Minibinder design against an HMA domain-containing protein

The target was an HMA domain-containing protein from Bacillota bacterium.

Target sequence: MDKLIDYTLTKVETLNRGKEEITITNKDDKTILTITKMLTCTGCDMEVEGIEKDEDNYNVYIKLIKPCENKMNLQVITYKEVTLEIDNENLDKDYKFNIIWK

Starting binder: GKFEEFLYYLALLARKKGVKILSVEFDKNGNLNIELEDKNGDYVQITVRKKDLKYSPKEIVAVIEEALQ

Here is the predicted structure of the unmutated complex.
Amino acid sequence: MDKLIDYTLTKVETLNRGKEEITITNKDDKTILTITKMLTCTGCDMEVEGIEKDEDNYNVYIKLIKPCENKMNLQVITYKEVTLEIDNENLDKDYKFNIIWK
Amino acid sequence: GKFEEFLYYLALLARKKGVKILSVEFDKNGNLNIELEDKNGDYVQITVRKKDLKYSPKEIVAVIEEALQ
Repeated sequence: MDKLIDYTLTKVETLNRGKEEITITNKDDKTILTITKMLTCTGCDMEVEGIEKDEDNYNVYIKLIKPCENKMNLQVITYKEVTLEIDNENLDKDYKFNIIWK
Repeated sequence: GKFEEFLYYLALLARKKGVKILSVEFDKNGNLNIELEDKNGDYVQITVRKKDLKYSPKEIVAVIEEALQ
């Protein structure tokens, strides 16, 4: 049913300051999706699992990683940013992105 | 003791990274709360949970260093 969409993970960065946000930039041949998530511990993370197309909806699945309880984990606020590039040939004219946190 | 050794390693890290130590306090639950001002002037609040105080001071400071950019 759902179609997997190819993408390129072009940037992964974690900073001690930032803002949770999602931005979309359209260019002639590519669409750039930037996702920034606040993380609350050193063992917390997020990983992009994939993009699935359902009609005009492009669902970006992101896994939230929990810390391993048998390791030291500091409580500290950080912001992780990931940047995805999707060739416009893989996007319908009236596309819509949804971020699915799992 | 361990706490004096922790403060020693934390002071070394702070000097290395250009970070100010604003406070180091145990809370009522036994967690160690640390407030730093990084080289950019941003505040960083770090909590070492009580259960993680079993690790050596050097190990704790090493993980703190990883959390600073």

All structures and outcomes described here are a model's predictions, unverified by experiment.

The first trial changed binder aspartate 42 to serine. Asp42, on strand 3, formed a salt bridge with target Arg17. Relative to the starting design, the first reference, the variant was predicted to bind about equally well, and the reference stood. Serine only grazed Arg17, while binder Gln69 gained contact with target Leu15. The salt bridge appeared dispensable.

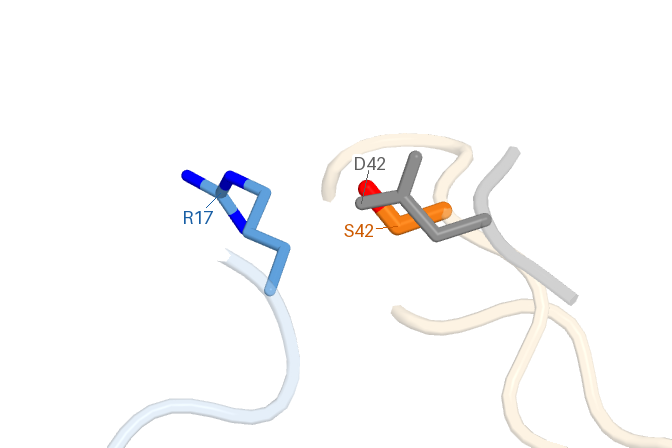
Aspartate 42 to serine beside target Arg17, with the old side chain gray, the new one orange and target residues blue. The close-ups each come from a single predicted structure, whose polar contacts are dashed; the discussion ignores those that don't recur across predictions.

Trial 2 paired aspartate 52 to serine with alanine 67 to asparagine. Asp52, in helix 2, rested against target Met72, and the backbone of Ala67, in helix 3, hydrogen-bonded to target Asn16. The pair reduced predicted affinity. The model could not place this binder reliably, and either swap could have been responsible.

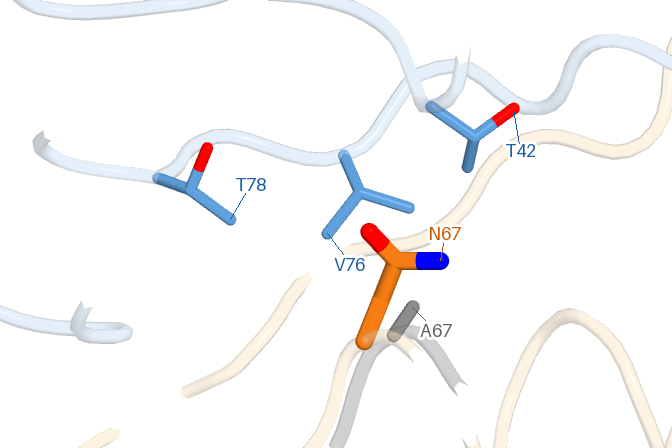
Alanine 67 to asparagine, with target Thr42, Val76 and Thr78.

Trial 3 changed glutamate 25 to serine, at a strand 1 position with no lasting target contact. Affinity was expected to stay put. Serine made no lasting contact either, which probably explained the indifference.

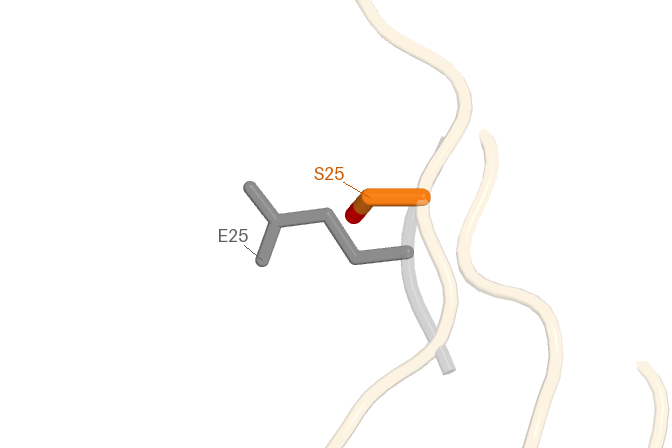
Glutamate 25 to serine, with no target residue near enough to draw.

Trial 4 combined leucine 22 to phenylalanine with tyrosine 55 to phenylalanine. Leu22, on strand 1, lay off the interface, while Tyr55, in a loop, leaned on target Met72. The variant was modelled as roughly equivalent to the reference. Phe22 stayed clear of the target and Phe55 still met Met72, suggesting that the ring sufficed at this stage.

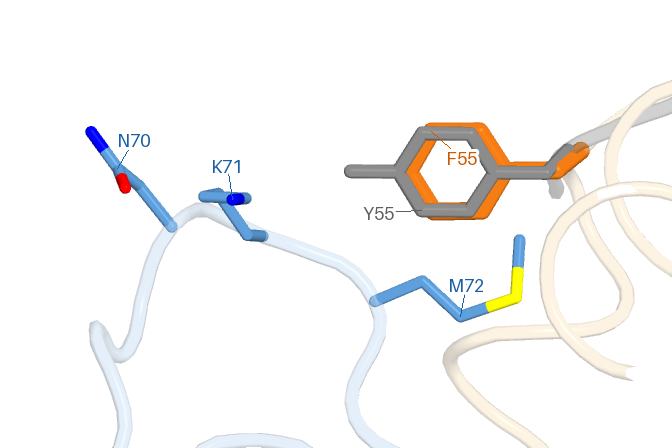
Tyrosine 55 to phenylalanine, with target Asn70, Lys71 and Met72.

Trial 5 changed aspartate 52 to methionine, at the helix 2 contact with target Met72. The swap was about neutral for predicted affinity. Methionine kept that contact, and binder Tyr55 gained a hydrogen bond to the backbone of target Asn70. This design apparently needed no charge at 52.

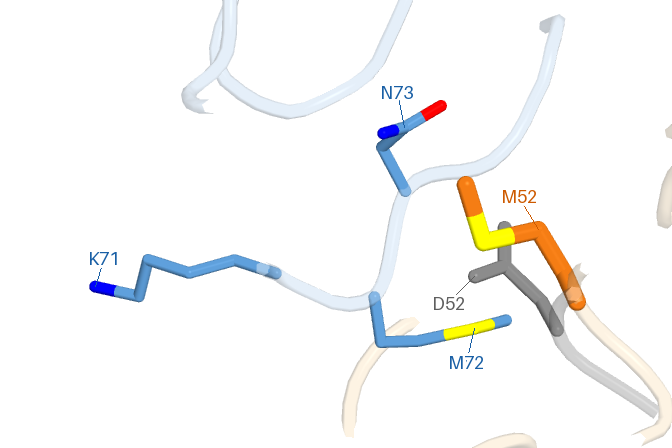
Aspartate 52 to methionine, with target Lys71, Met72 and Asn73.

Trial 6 changed valine 48 to tyrosine. Val48, on strand 3, sat against target Leu74. Affinity was expected to fall sharply. No dependable bound arrangement emerged, perhaps because the large ring did not fit valine's space.

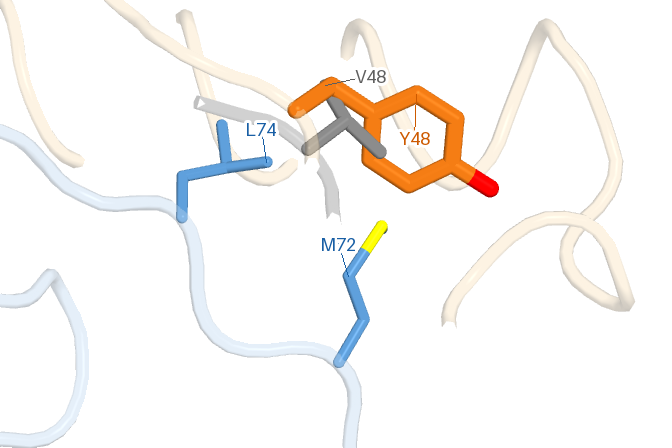
Valine 48 to tyrosine, with target Met72 and Leu74.

Trial 7 combined glutamine 45 to isoleucine, isoleucine 46 to arginine and valine 63 to alanine. On strand 3, Gln45 brushed target Gln75 and Val76, and Ile46 contacted target Leu74 and Val76. Val63, in helix 3, touched target Met72 and Leu74. The result was predicted to be a far poorer binder than the reference, with an uncertain placement. A charge amid hydrophobic side chains and lost packing at 63 were plausible causes, though neither was isolated.

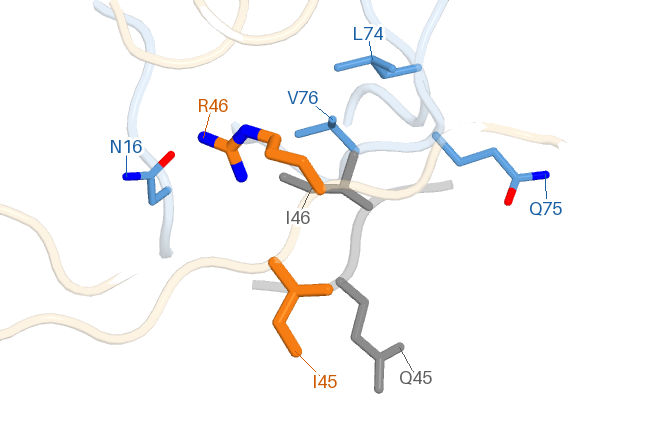
Isoleucine 46 to arginine and glutamine 45 to isoleucine, with target Asn16, Leu74, Gln75 and Val76.

Trial 8 changed valine 48 to asparagine, again at the contact with target Leu74. The swap lowered predicted affinity, and the binder's position was unresolved. Asparagine is close to valine in size, so its polarity was the likely mismatch with leucine.

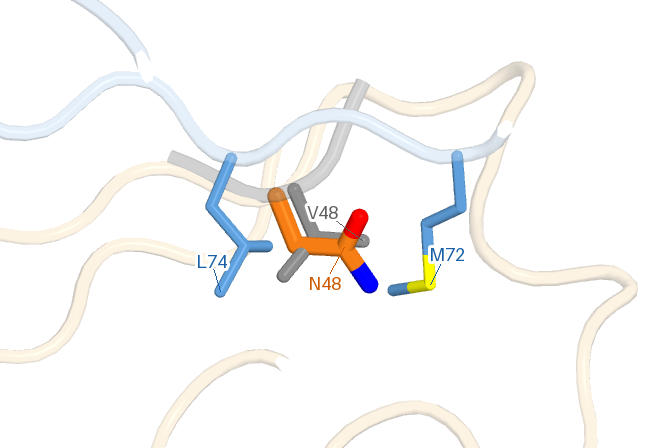
Valine 48 to asparagine, with target Met72 and Leu74.

Trial 9 paired glutamine 45 to proline with threonine 47 to isoleucine. Gln45 skimmed target Gln75 and Val76, while Thr47 lay against Gln75 and shared a backbone hydrogen bond with it. Affinity was expected to increase, and this design became the reference. The contacts were unchanged and offered no explanation. Proline may have stiffened the strand, or isoleucine may have covered Gln75 better.

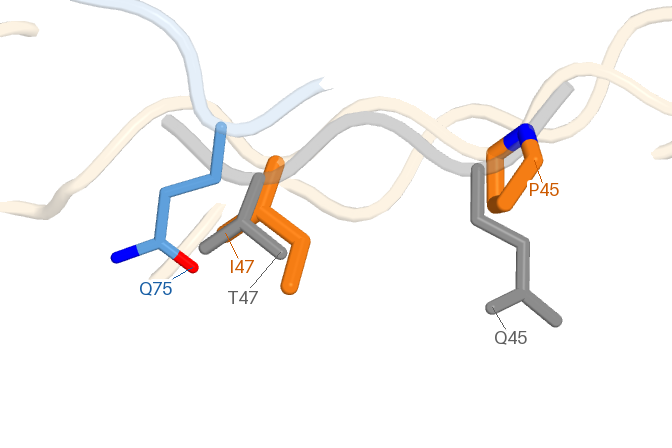
Threonine 47 to isoleucine and glutamine 45 to proline, with target Gln75.

Trial 10 combined proline 45 to isoleucine with tyrosine 55 to glycine. Pro45 lightly touched target Gln75 and Val76, and Tyr55 rested on target Met72. Against the new reference, the variant was modelled as a much poorer binder, with no settled placement. Glycine removed the ring and probably loosened the loop, but losing the proline may also have mattered.

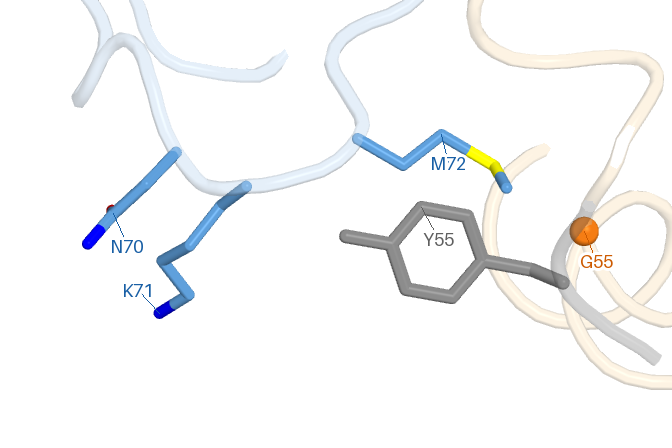
Tyrosine 55 to glycine, with target Asn70, Lys71 and Met72.

Trial 11 changed aspartate 38 to asparagine. Asp38, on strand 2, only just reached target Asn16. The swap greatly enhanced predicted affinity and was carried into the reference. Asn38 hydrogen-bonded to Asn16. Binder Tyr55 and Gln69 gained hydrogen bonds to the backbones of target Met72 and Asn16 respectively, and binder Ala67 met target Val76. An amide can donate hydrogen bonds as well as accept them, unlike a carboxylate, which may have helped seat the whole binder.

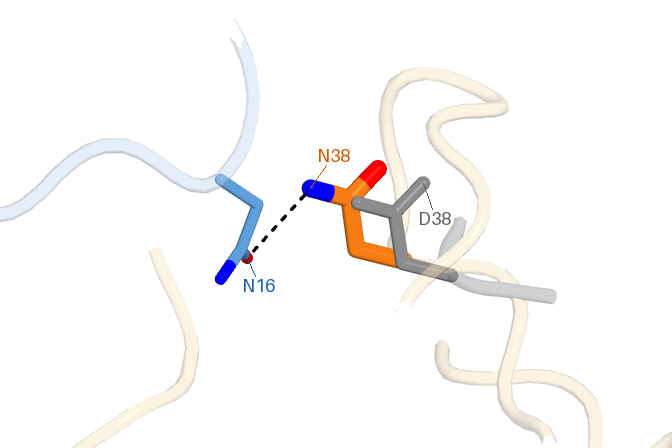
Aspartate 38 to asparagine, with target Asn16.

Trial 12 changed aspartate 52 to asparagine. Asp52 now touched target Met72 and hydrogen-bonded to the backbone of target Asn73. Affinity was expected to drop steeply. Asparagine kept both interactions, but the newly gained hydrogen bonds from binder Tyr55 and Gln69 disappeared. Since methionine had been tolerated earlier, the sensitivity may have been particular to this reference; the local contacts did not explain it.

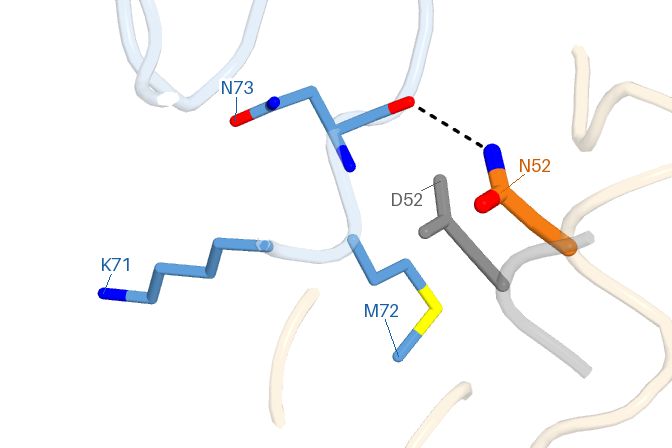
Aspartate 52 to asparagine, with target Lys71, Met72 and Asn73.

Trial 13 paired aspartate 42 to tyrosine with valine 48 to tryptophan. Asp42 was salt-bridged to target Arg17, and Val48 adjoined target Leu74. The variant was predicted to bind far less well than the reference. Both rings kept those neighbors, but the salt bridge was gone. Binder Ile60 reached Leu74, and binder Asp52 lost contact with target Met72. Given the earlier tolerance of Ser42, bulk at 48 was the likelier cause.

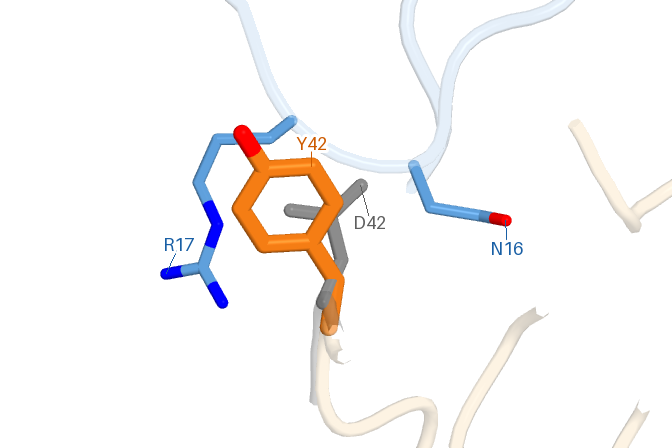
Aspartate 42 to tyrosine, with target Asn16 and Arg17.

Trial 14 combined proline 45 to lysine with isoleucine 64 to glutamine. Pro45 grazed target Gln75 and Val76, and Ile64, in helix 3, now only brushed target Leu74. The pair strongly reduced predicted affinity. Lys45 lay against target Ile77 and made a backbone hydrogen bond with it, Gln64 skimmed Gln75, and binder Tyr55 lost its bond to target Met72. The binder seemed to have shifted, and the new contacts did not compensate.

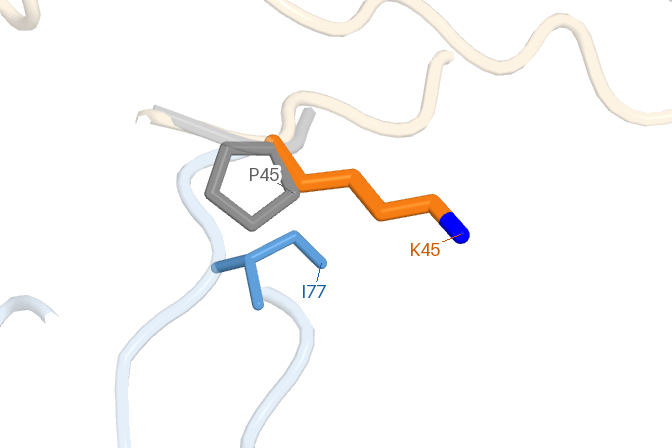
Proline 45 to lysine beside target Ile77, with the old binder laid onto the new pose.

Trial 15 combined isoleucine 46 to arginine, lysine 51 to glutamate and alanine 67 to leucine. Ile46 contacted target Leu74 and Val76. Lys51, in helix 2, once salt-bridged to target Glu69, now only grazed it. Ala67 touched Val76 and bonded to target Asn16 through its backbone. Affinity was expected to decrease greatly. The model found no trustworthy complex; a buried charge at 46, repulsion at 51 or crowding at 67 could each have contributed.

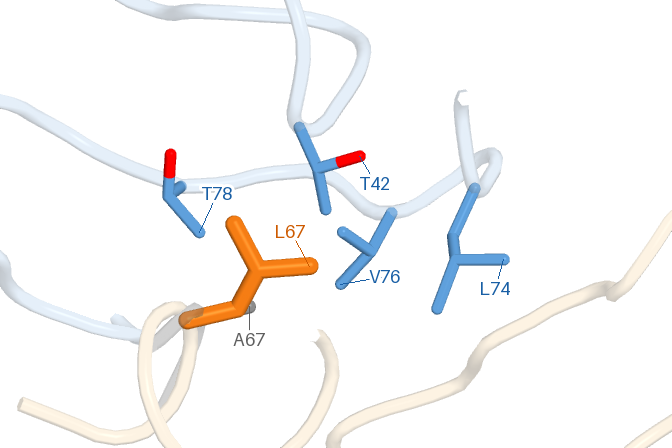
Alanine 67 to leucine, laid onto the earlier design's pose, with target Thr42, Leu74, Val76 and Thr78.

Trial 16 changed lysine 51 to histidine, at that light contact with target Glu69. The swap made a poorer predicted binder than the reference. Histidine held no lasting target contact. Being shorter and mostly uncharged, it probably gave up a useful attraction to the glutamate.

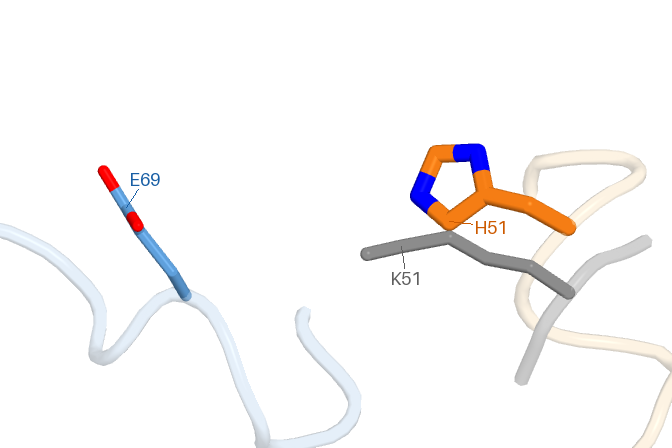
Lysine 51 to histidine, with target Glu69.

Trial 17 paired tyrosine 55 to methionine with alanine 67 to leucine. Tyr55 rested on target Met72 and hydrogen-bonded to its backbone, while Ala67 met target Asn16 and Val76. The swaps cut predicted affinity severely and left the placement in doubt. Methionine lacks tyrosine's ring and hydroxyl, and leucine may have been too large, but the effects could not be separated.

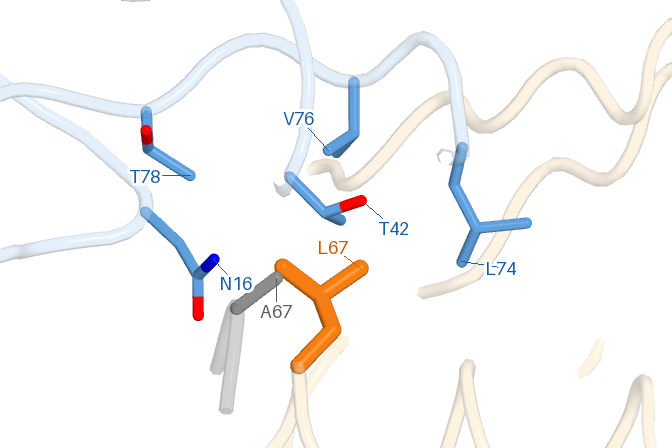
Alanine 67 to leucine, with target Asn16, Thr42, Leu74, Val76 and Thr78.

Trial 18 combined valine 44 to leucine, valine 63 to glutamate and glutamate 66 to lysine. Val44, on strand 3, touched target Asn16. In helix 3, Val63 contacted target Thr42, Met72 and Leu74, while Glu66 had no regular partner. Affinity was expected to rise, and the variant became the reference. Leu44 additionally reached target Val76, Glu63 kept valine's contacts and hydrogen-bonded to Thr42, and Lys66 brushed target Thr14. Longer reach at 44 and 63 plausibly helped, though no swap was tested alone.

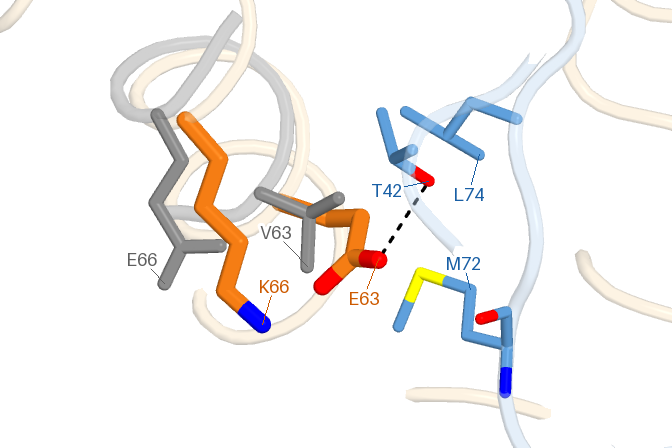
Valine 63 to glutamate and glutamate 66 to lysine, with target Thr42, Met72 and Leu74.

That design was the best overall, predicted to bind far better than the start through a confidently modelled interface. It carried Asn38, Leu44, Pro45, Ile47, Glu63 and Lys66.

Final binder: GKFEEFLYYLALLARKKGVKILSVEFDKNGNLNIELENKNGDYLPIIVRKKDLKYSPKEIVAEIEKALQ

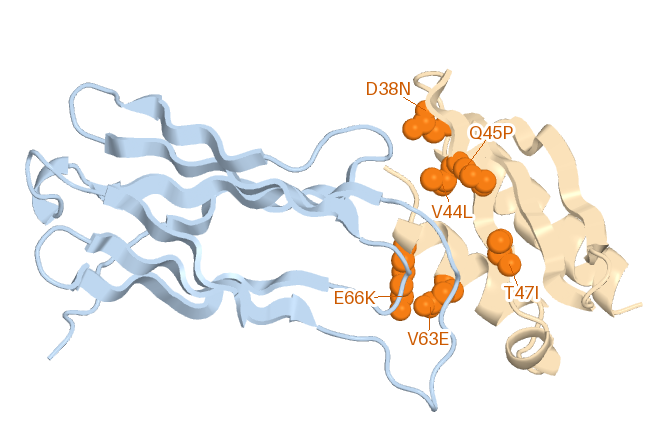
The final complex, with the target pale blue, the binder pale orange and side chains that differ from the start as orange spheres.

The predictions favored a binder that paired its strand 3 backbone with target Gln75 at position 47 and covered target Met72, Leu74 and Val76 with hydrophobic side chains: Leu44, Ile46, a compact Val48, an aromatic ring at 55, Ile60, Ile64 and a small Ala67. Around that patch they favored polar partners, most clearly Asn38 for target Asn16, along with Asp52 for the target Asn73 backbone and Lys51 near target Glu69. Pro45 with Ile47, and Leu44 with Glu63 and Lys66, were supported only as groups. The salt bridge to target Arg17 appeared optional.

The predictions argued against tyrosine or asparagine at binder position 48, histidine at 51 and, in the later design, asparagine at 52. Arginine at 46, tryptophan at 48, larger residues at 67, and removal of Pro45 or the ring at 55 also looked worth avoiding, though each was seen only alongside other swaps.